# Mutating a nanobody against a MarR family regulator

The target was a MarR family transcriptional regulator from Cytophagales.

Target sequence: MTEQEFTILDELYFLTSYQDLSEAVGLEEAALLNSLKSLLEKKWIRCYKEADQELPYEDTDLEKDYARYYYLASKEGLLKHNQQ

Starting nanobody, numbered sequentially along the chain: EVQLVESGGGLVRAGGSLRLSCAASLRIYPGIRIAMGWFRQDPGKEREFVAAIRWNNGRTSYPDSVKGRFTISKDNARNAVYLQMNNLKPEDTAVYYCAVQIFDIGTLELYFYWGQGTQVTVSS

Predicted starting complex, target first:
């Protein structure tokens, strides 16, 4: 787990919009997008179009729509986050 | 086994204010991570995120639709969150649900609890 991934997961204990996440972690947009892709591919975070509309990773279009999504840490991500 | 006790809903005129409360019946100790927040749902619509607060760092979050009008806060002593809703509009009419997510580091278990909801009605 990278330091950037750790910082992101720390903010995703509750459903969080891209804008609020971006403000919280202070990463450059490209770095945050790349980390979100990695976290989603690993299934350490989940992606939502609306508060109760989860999108499976295969249904996302992160390059186009990442700023429109909400994100939430998965159980697997929280396990990794707390293992250090 | 966590109980969420919601209060503060009701009828208010447009431009008015309400304060929602939600207390969680849980014991906070170093081995858990908690976030609490509020969602709302209009009849026939998807449930909408309204506000959240992270216990670990106090950081809050809001969608644009309520930013600047709604404020979430916490009371560590009571394990409670409050949602101050100012300058209410008819479109804020909804059932408001408290929610809490808990991760227990010792057991590696993740829990998510919803309240029963409280009606907020904003008349024009």
């Amino acid at each position: 787990m990278t330091e950037q991934e750790f910082t992101i997961l720390d903010e995703l204990y509750f459903l969080t919009s891209y804008q609020d996440l971006s403000e919280a972690v202070g990463l450059e947009e490209a770095a945050l997008l790349n980390s979100l892709k990695s976290l989603l591919e690993k299934k350490w975070i989940r992606c939502y179009k609306e508060a109760d509309q989860e999108l499976p990773y295969e249904d996302t279009d992160l390059e186009k729509d990442y700023a429109r999504y909400y994100y939430l840490a998965s159980k697997e991500g929280l396990l990794k986050h707390n293992q250090q | 086994e966590v109980q969420l006790v919601e209060s503060g809903g009701g009828l208010v005129r447009a431009g008015g204010s309400l304060r929602l409360s939600c207390a969680a019946s849980l014991r906070i100790y170093p081995g858990i991570r908690i976030a609490m927040g509020w969602f709302r749902q209009d009849p026939g619509k998807e449930r909408e995120f309204v506000a959240a607060i992270r216990w670990n760092n106090g950081r809050t979050s809001y969608p644009d639709s309520v930013k600047g009008r709604f404020t979430i806060s916490k009371d560590n002593a009571r394990n409670a969150v409050y949602l101050q809703m100012n300058n209410l509009k008819p479109e804020d009419t909804a059932v408001y649900y408290c929610a809490v997510q808990i991760f227990d580091i010792g057991t590696l278990e993740l829990y998510f609890y919803w309240g029963q909801g409280t009606q907020v009605t904003v008349s024009s």

All structures and effects on binding here are computed predictions, and none was measured.

## 1. Ala52Leu and Arg54Asn

Ala52Leu and Arg54Asn, both in CDR2, reduced predicted binding. Ala52 had rested against the target's Phe14, while Arg54 formed a salt bridge with Glu11 and hydrogen bonds to its backbone and to Thr16. The mutant could not be placed reliably. Crowding by leucine or the loss of arginine's reach and charge could be responsible.

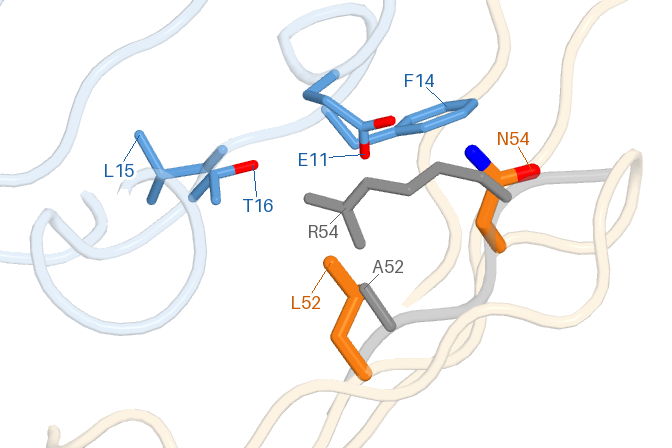
Arg54Asn and Ala52Leu near target Glu11, Phe14 and Thr16, with old side chains gray, new ones orange and target residues blue. Throughout, dashed lines are the polar contacts of just the one model drawn; the text follows the consensus of the predictions, so the two can differ.

## 2. Asn56Thr

Computed binding went down with Asn56Thr. This CDR2 asparagine had no consistent contact with the target, so lost contacts cannot explain why the mutant's docking became uncertain.

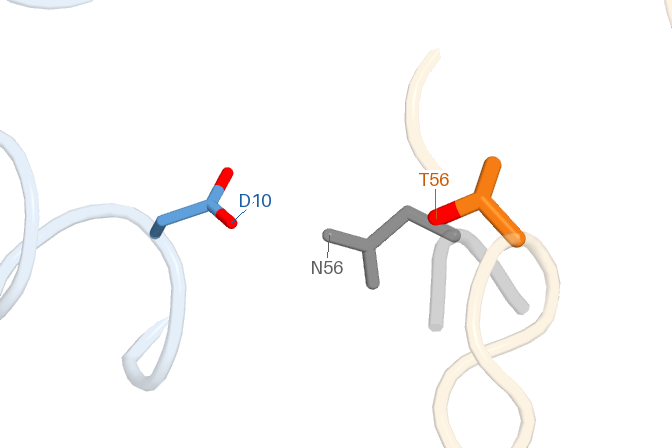
Asn56Thr overlaid on the parent's pose, near target Asp10.

## 3. Arg59Trp

With Arg59Trp, the modelled interface deteriorated. In CDR2, Arg59 had lain against the target's Glu11 and Ala24, pairing with the glutamate's charge. The mutant had no dependable pose, perhaps because a rigid, neutral ring suits this acidic patch less well than a flexible cation.

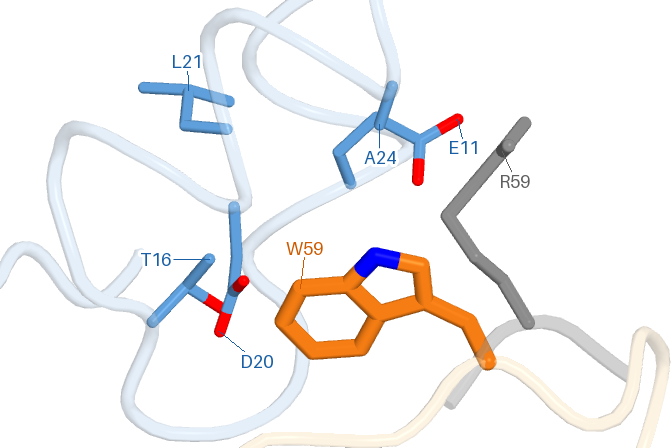
Arg59Trp near target Glu11, Asp20 and Ala24.

## 4. Arg59Pro

Arg59Pro lowered predicted affinity and also left the pose unresolved. Proline can neither reach far nor form a salt bridge, and it constrains the backbone. The shared result with tryptophan suggested that losing arginine itself mattered.

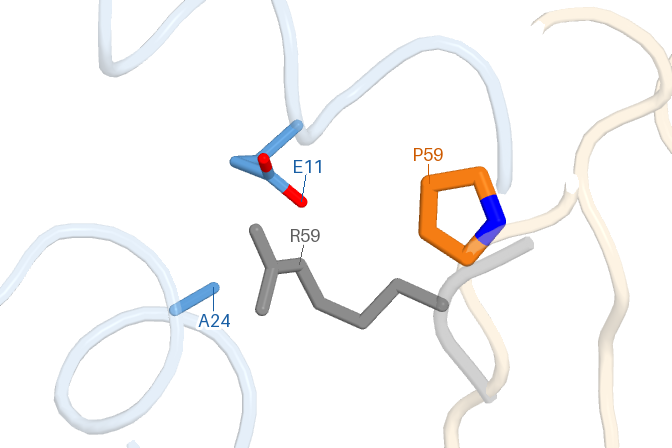
Arg59Pro near target Glu11 and Ala24.

## 5. Asn56Asp

Predicted binding was essentially unchanged by Asn56Asp, and the parent sequence was retained. Position 56 still made no lasting contact. Elsewhere, the binder's Ser61 gained a hydrogen bond to target Asp20, while Arg54 lost its bonds to Glu11. Aspartate keeps asparagine's shape, which may suit the loop better than branched threonine.

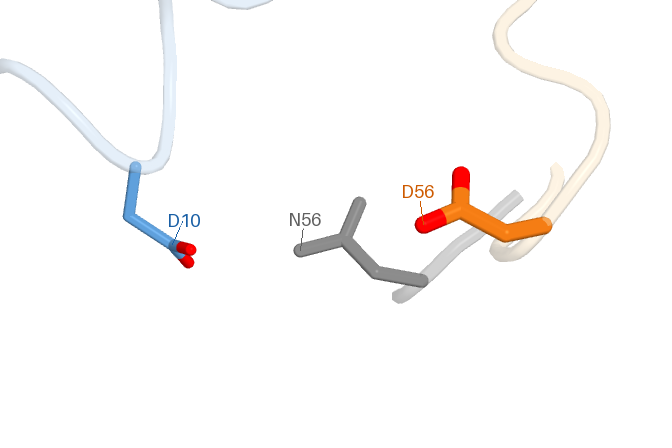
Asn56Asp near target Asp10.

## 6. Asn57Tyr and Ser61Glu

The CDR2 pair Asn57Tyr and Ser61Glu reduced predicted binding. Asn57 had only grazed the target's Asp10 and Glu11, and Ser61 had sat against Asp20. No convincing pose emerged. Glutamate beside Asp20 could be repulsive, although the bulky tyrosine may also have interfered.

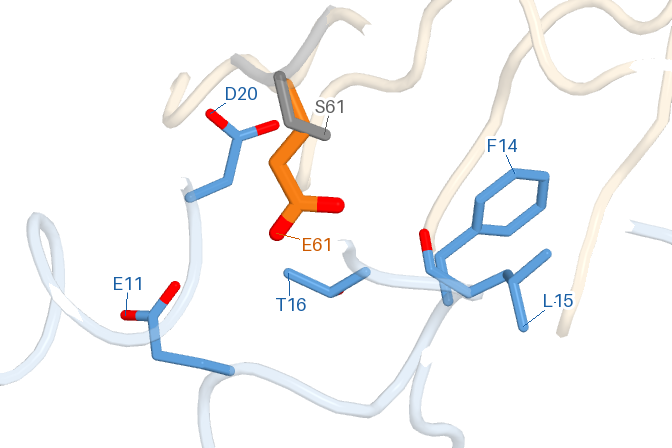
Ser61Glu overlaid on the parent's pose, near target Thr16 and Asp20.

## 7. Leu110Arg

Leu110Arg, in CDR3, increased predicted affinity, and this mutant became the parent sequence. Leucine had packed against the target's Lys75 and Leu78. In a shifted pose, arginine instead touched Leu72 and hydrogen-bonded to the backbone of Tyr13, a polar anchor that probably helped.

The binder's Arg33 and Phe103 gained contact with target Phe14 as Phe39 and Ala52 lost it. Ser61 hydrogen-bonded to target Asp20, and the binder's Glu46 moved away from the similarly charged Asp52 of the target.

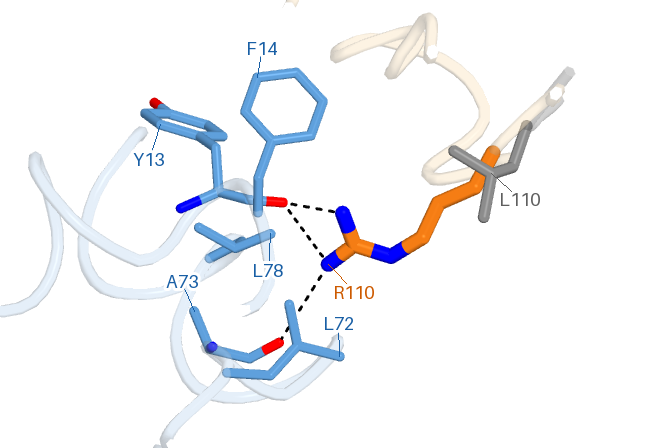
Leu110Arg near target Tyr13, Leu72 and Leu78, with the old binder laid onto the new pose.

## 8. Arg59Lys and Leu108Pro

Computed binding fell sharply with Arg59Lys and Leu108Pro. Arg59 had contacted the target's Glu11 and Ala24, and Leu108 in CDR3 had leaned on the helical residues Lys75 and Leu79. The mutant lacked a trustworthy pose. Lysine kept the positive charge, but either its different tip or proline's effect on CDR3 could have been costly.

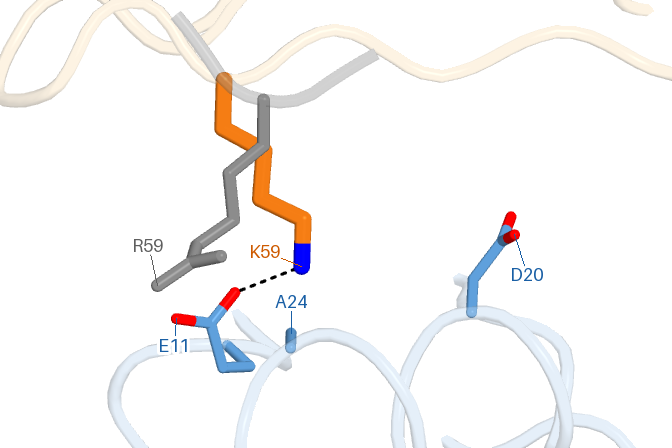
Arg59Lys near target Glu11, Asp20 and Ala24.

## 9. Arg33Tyr

Arg33Tyr greatly reduced predicted binding. This CDR1 arginine had packed against the target's Tyr13 and Phe14, and without it the nanobody could not be docked with confidence. A flexible, positively charged side chain may fit against these rings better than another ring does.

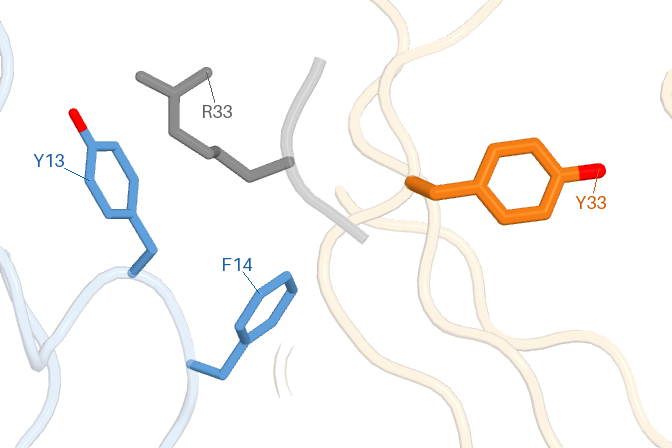
Arg33Tyr overlaid on the parent's pose, near target Tyr13 and Phe14.

## 10. Arg110Ile

The modelled interface deteriorated severely with Arg110Ile, and no reliable pose remained. Isoleucine's side chain cannot donate the hydrogen bond that arginine had made to the target's Tyr13 backbone, and may be too short to reach Leu72. Arginine had now outperformed two hydrophobic residues here.

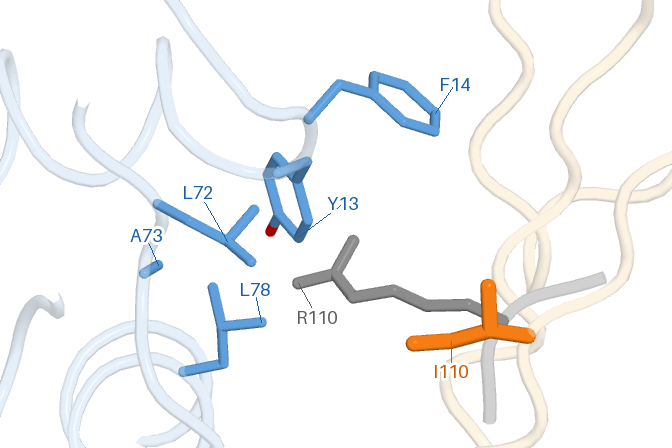
Arg110Ile overlaid on the parent's pose, near target Tyr13 and Leu72.

## 11. Arg33His and Arg54Pro

Predicted affinity decreased with Arg33His and Arg54Pro. Both positions still touched the target's Phe14, but His33 lost Tyr13, and Pro54 lacked arginine's hydrogen bonds to the Glu11 backbone and Thr16. Arg59 also left Glu11. The binder's Glu109 gained a salt bridge with target Lys75, while Arg110 approached the positive Arg46 of the target. Contact with Phe14 apparently could not make up for the losses around it.

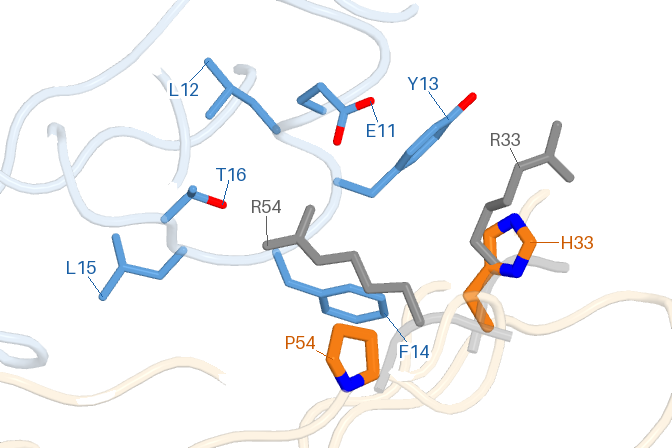
Arg54Pro and Arg33His near target Glu11, Tyr13, Phe14 and Thr16.

## 12. Tyr29Phe

Computed binding went up with Tyr29Phe, which was carried into the parent sequence. The mutation removed a hydroxyl group from CDR1. Neither residue consistently touched the target, so the contacts leave the gain unexplained.

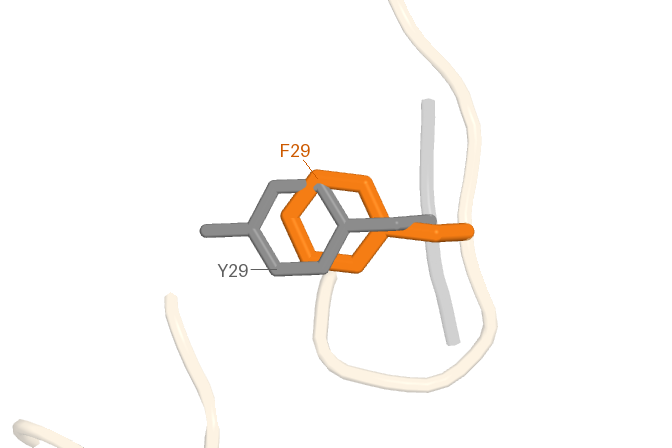
Tyr29Phe, with no target residue close enough to be drawn.

## 13. Ala35Ile and Phe103Ile

Together, Ala35Ile in CDR1 and Phe103Ile in CDR3 improved predicted binding, giving a new parent sequence. Ile35 met the target's Phe14 as alanine had, but with a larger hydrophobic side chain. Ile103 kept Tyr13 and Phe14 and gave up Leu78, which the binder's Leu108 now touched. Arg33 also gained a salt bridge with target Asp10. The pair may have fitted the rings more snugly, but this mutant could not separate their contributions.

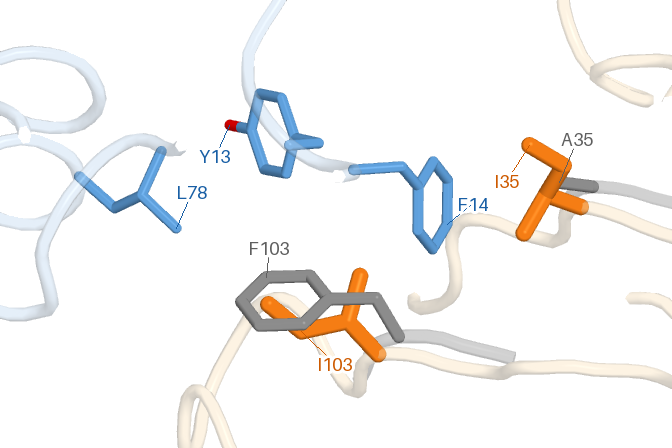
Phe103Ile and Ala35Ile near target Tyr13, Phe14 and Leu78.

## 14. Ile28Thr

Ile28Thr left predicted affinity about where it was and was not kept. Neither side chain at this CDR1 position engaged the target steadily, which may be why a more polar residue was tolerated.

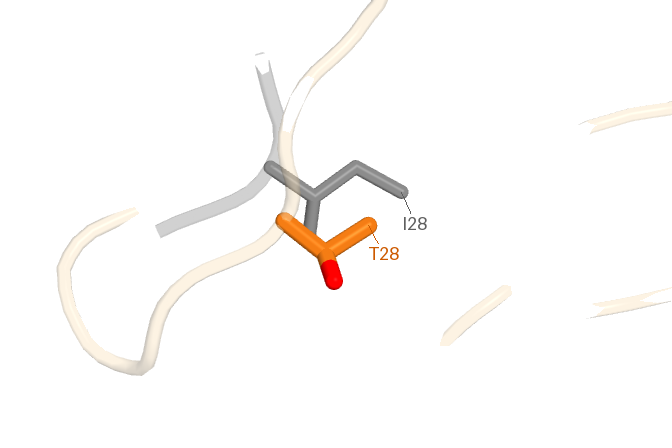
Ile28Thr, with no target residue close enough to be drawn.

## 15. Ser61Ile and Ile105Thr

Combining Ser61Ile with Ile105Thr reduced predicted binding. Position 61 traded its hydrogen bond to the target's Asp20 for packing against Tyr70. In CDR3, Ile105 had only brushed Asn82, whereas Thr105 hydrogen-bonded to it through the backbone and touched Tyr13. Arg59 gained a salt bridge with target Glu23. Losing the serine's bond may have outweighed these additions, though neither mutation was tested alone.

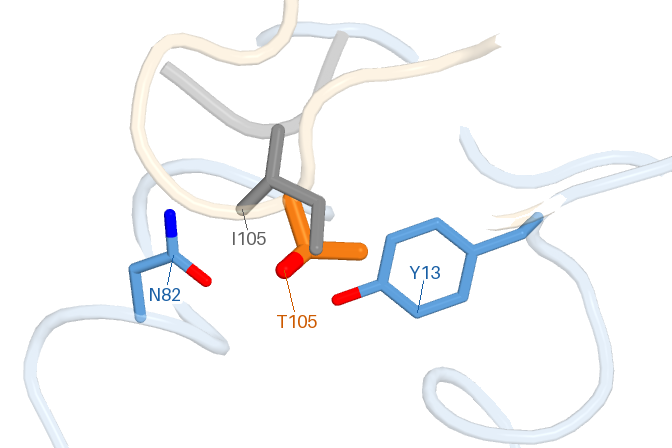
Ile105Thr near target Tyr13 and Asn82.

## 16. Arg59Asn and Ser61Asp

Arg59Asn and Ser61Asp caused a large drop in predicted affinity. Arg59 had packed against the target's Ala24, but the shorter asparagine scarcely reached it or Glu11. Asp61 replaced the hydrogen bond to Asp20 with a negative charge beside it. Both mutations made CDR2 less positive, probably a poor match for this acidic surface.

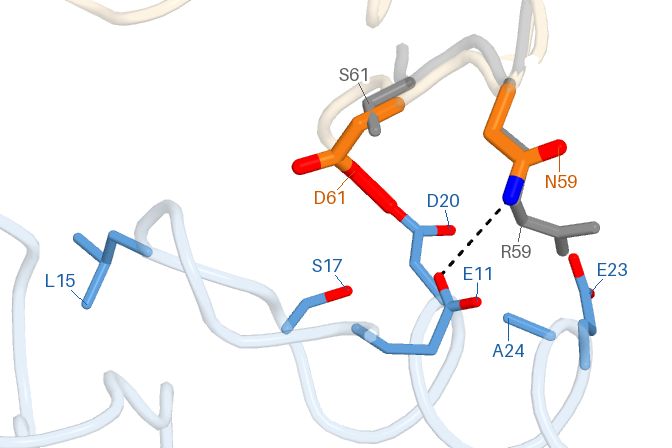
Arg59Asn and Ser61Asp near target Glu11, Asp20 and Ala24.

## 17. Arg54Asp

Computed binding dropped steeply with Arg54Asp. The salt bridge with the target's Glu11 and the hydrogen bonds to its backbone and Thr16 disappeared, leaving only a glancing contact with Phe14. Arg110 gained a hydrogen bond to the backbone of target Ala73, without rescuing the mutant. This site appeared to need a long, positive hydrogen-bond donor.

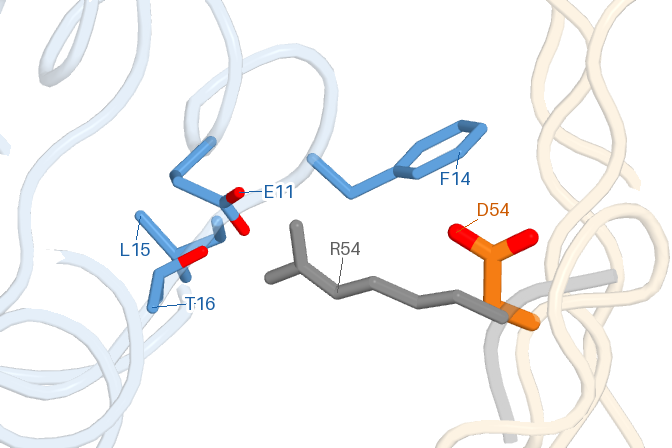
Arg54Asp near target Glu11, Phe14 and Thr16.

## 18. Ile35Ala

The reversion Ile35Ala reduced predicted binding. Alanine still touched the target's Phe14, and Arg54 now did too, but a methyl group presumably covered the ring less well. This isolated a benefit of Ile35 in the presence of Ile103, while leaving the value of Phe103Ile unknown.

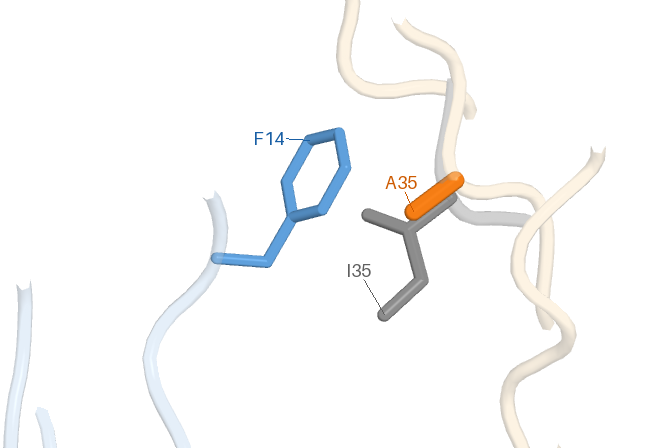
Ile35Ala beside target Phe14.

## What this target wants from a binder

The best design was mutant 13, carrying Tyr29Phe, Ala35Ile, Phe103Ile and Leu110Arg. Its predicted binding was far better than that of the starting nanobody, and its interface was modelled with confidence.

Final sequence: EVQLVESGGGLVRAGGSLRLSCAASLRIFPGIRIIMGWFRQDPGKEREFVAAIRWNNGRTSYPDSVKGRFTISKDNARNAVYLQMNNLKPEDTAVYYCAVQIIDIGTLERYFYWGQGTQVTVSS

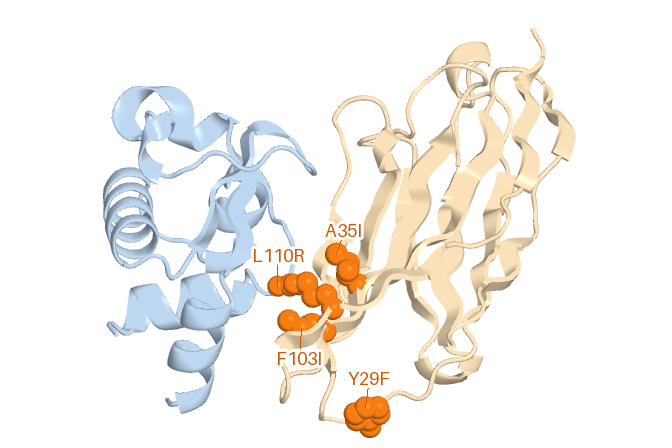
The final complex, with the target pale blue, the binder pale orange and side chains that differ from the start as orange spheres.

The predictions favored close packing around the target's Tyr13 and Phe14. The binder's Arg33 and Ile103 met both rings, and Ile35 and Gln101 met Phe14, with isoleucine preferred over alanine at 35. Hydrophobic Leu108 lay against the target's Lys75, Leu78 and Leu79.

Around this core, they favored arginines on the binder: Arg33 paired with Asp10, Arg54 engaged Glu11 and Thr16, Arg59 rested on Ala24, and Arg110 bonded to the Tyr13 backbone. Small, polar Ser61 suited the target's Asp20, although it was only ever replaced alongside another mutation. Phenylalanine was preferred at binder position 29, for reasons the contacts did not reveal.

The predictions argued against replacing any of those arginines, against threonine at 56, and against acidic residues at 54 and probably 61, where the binder faced the target's own negative charges.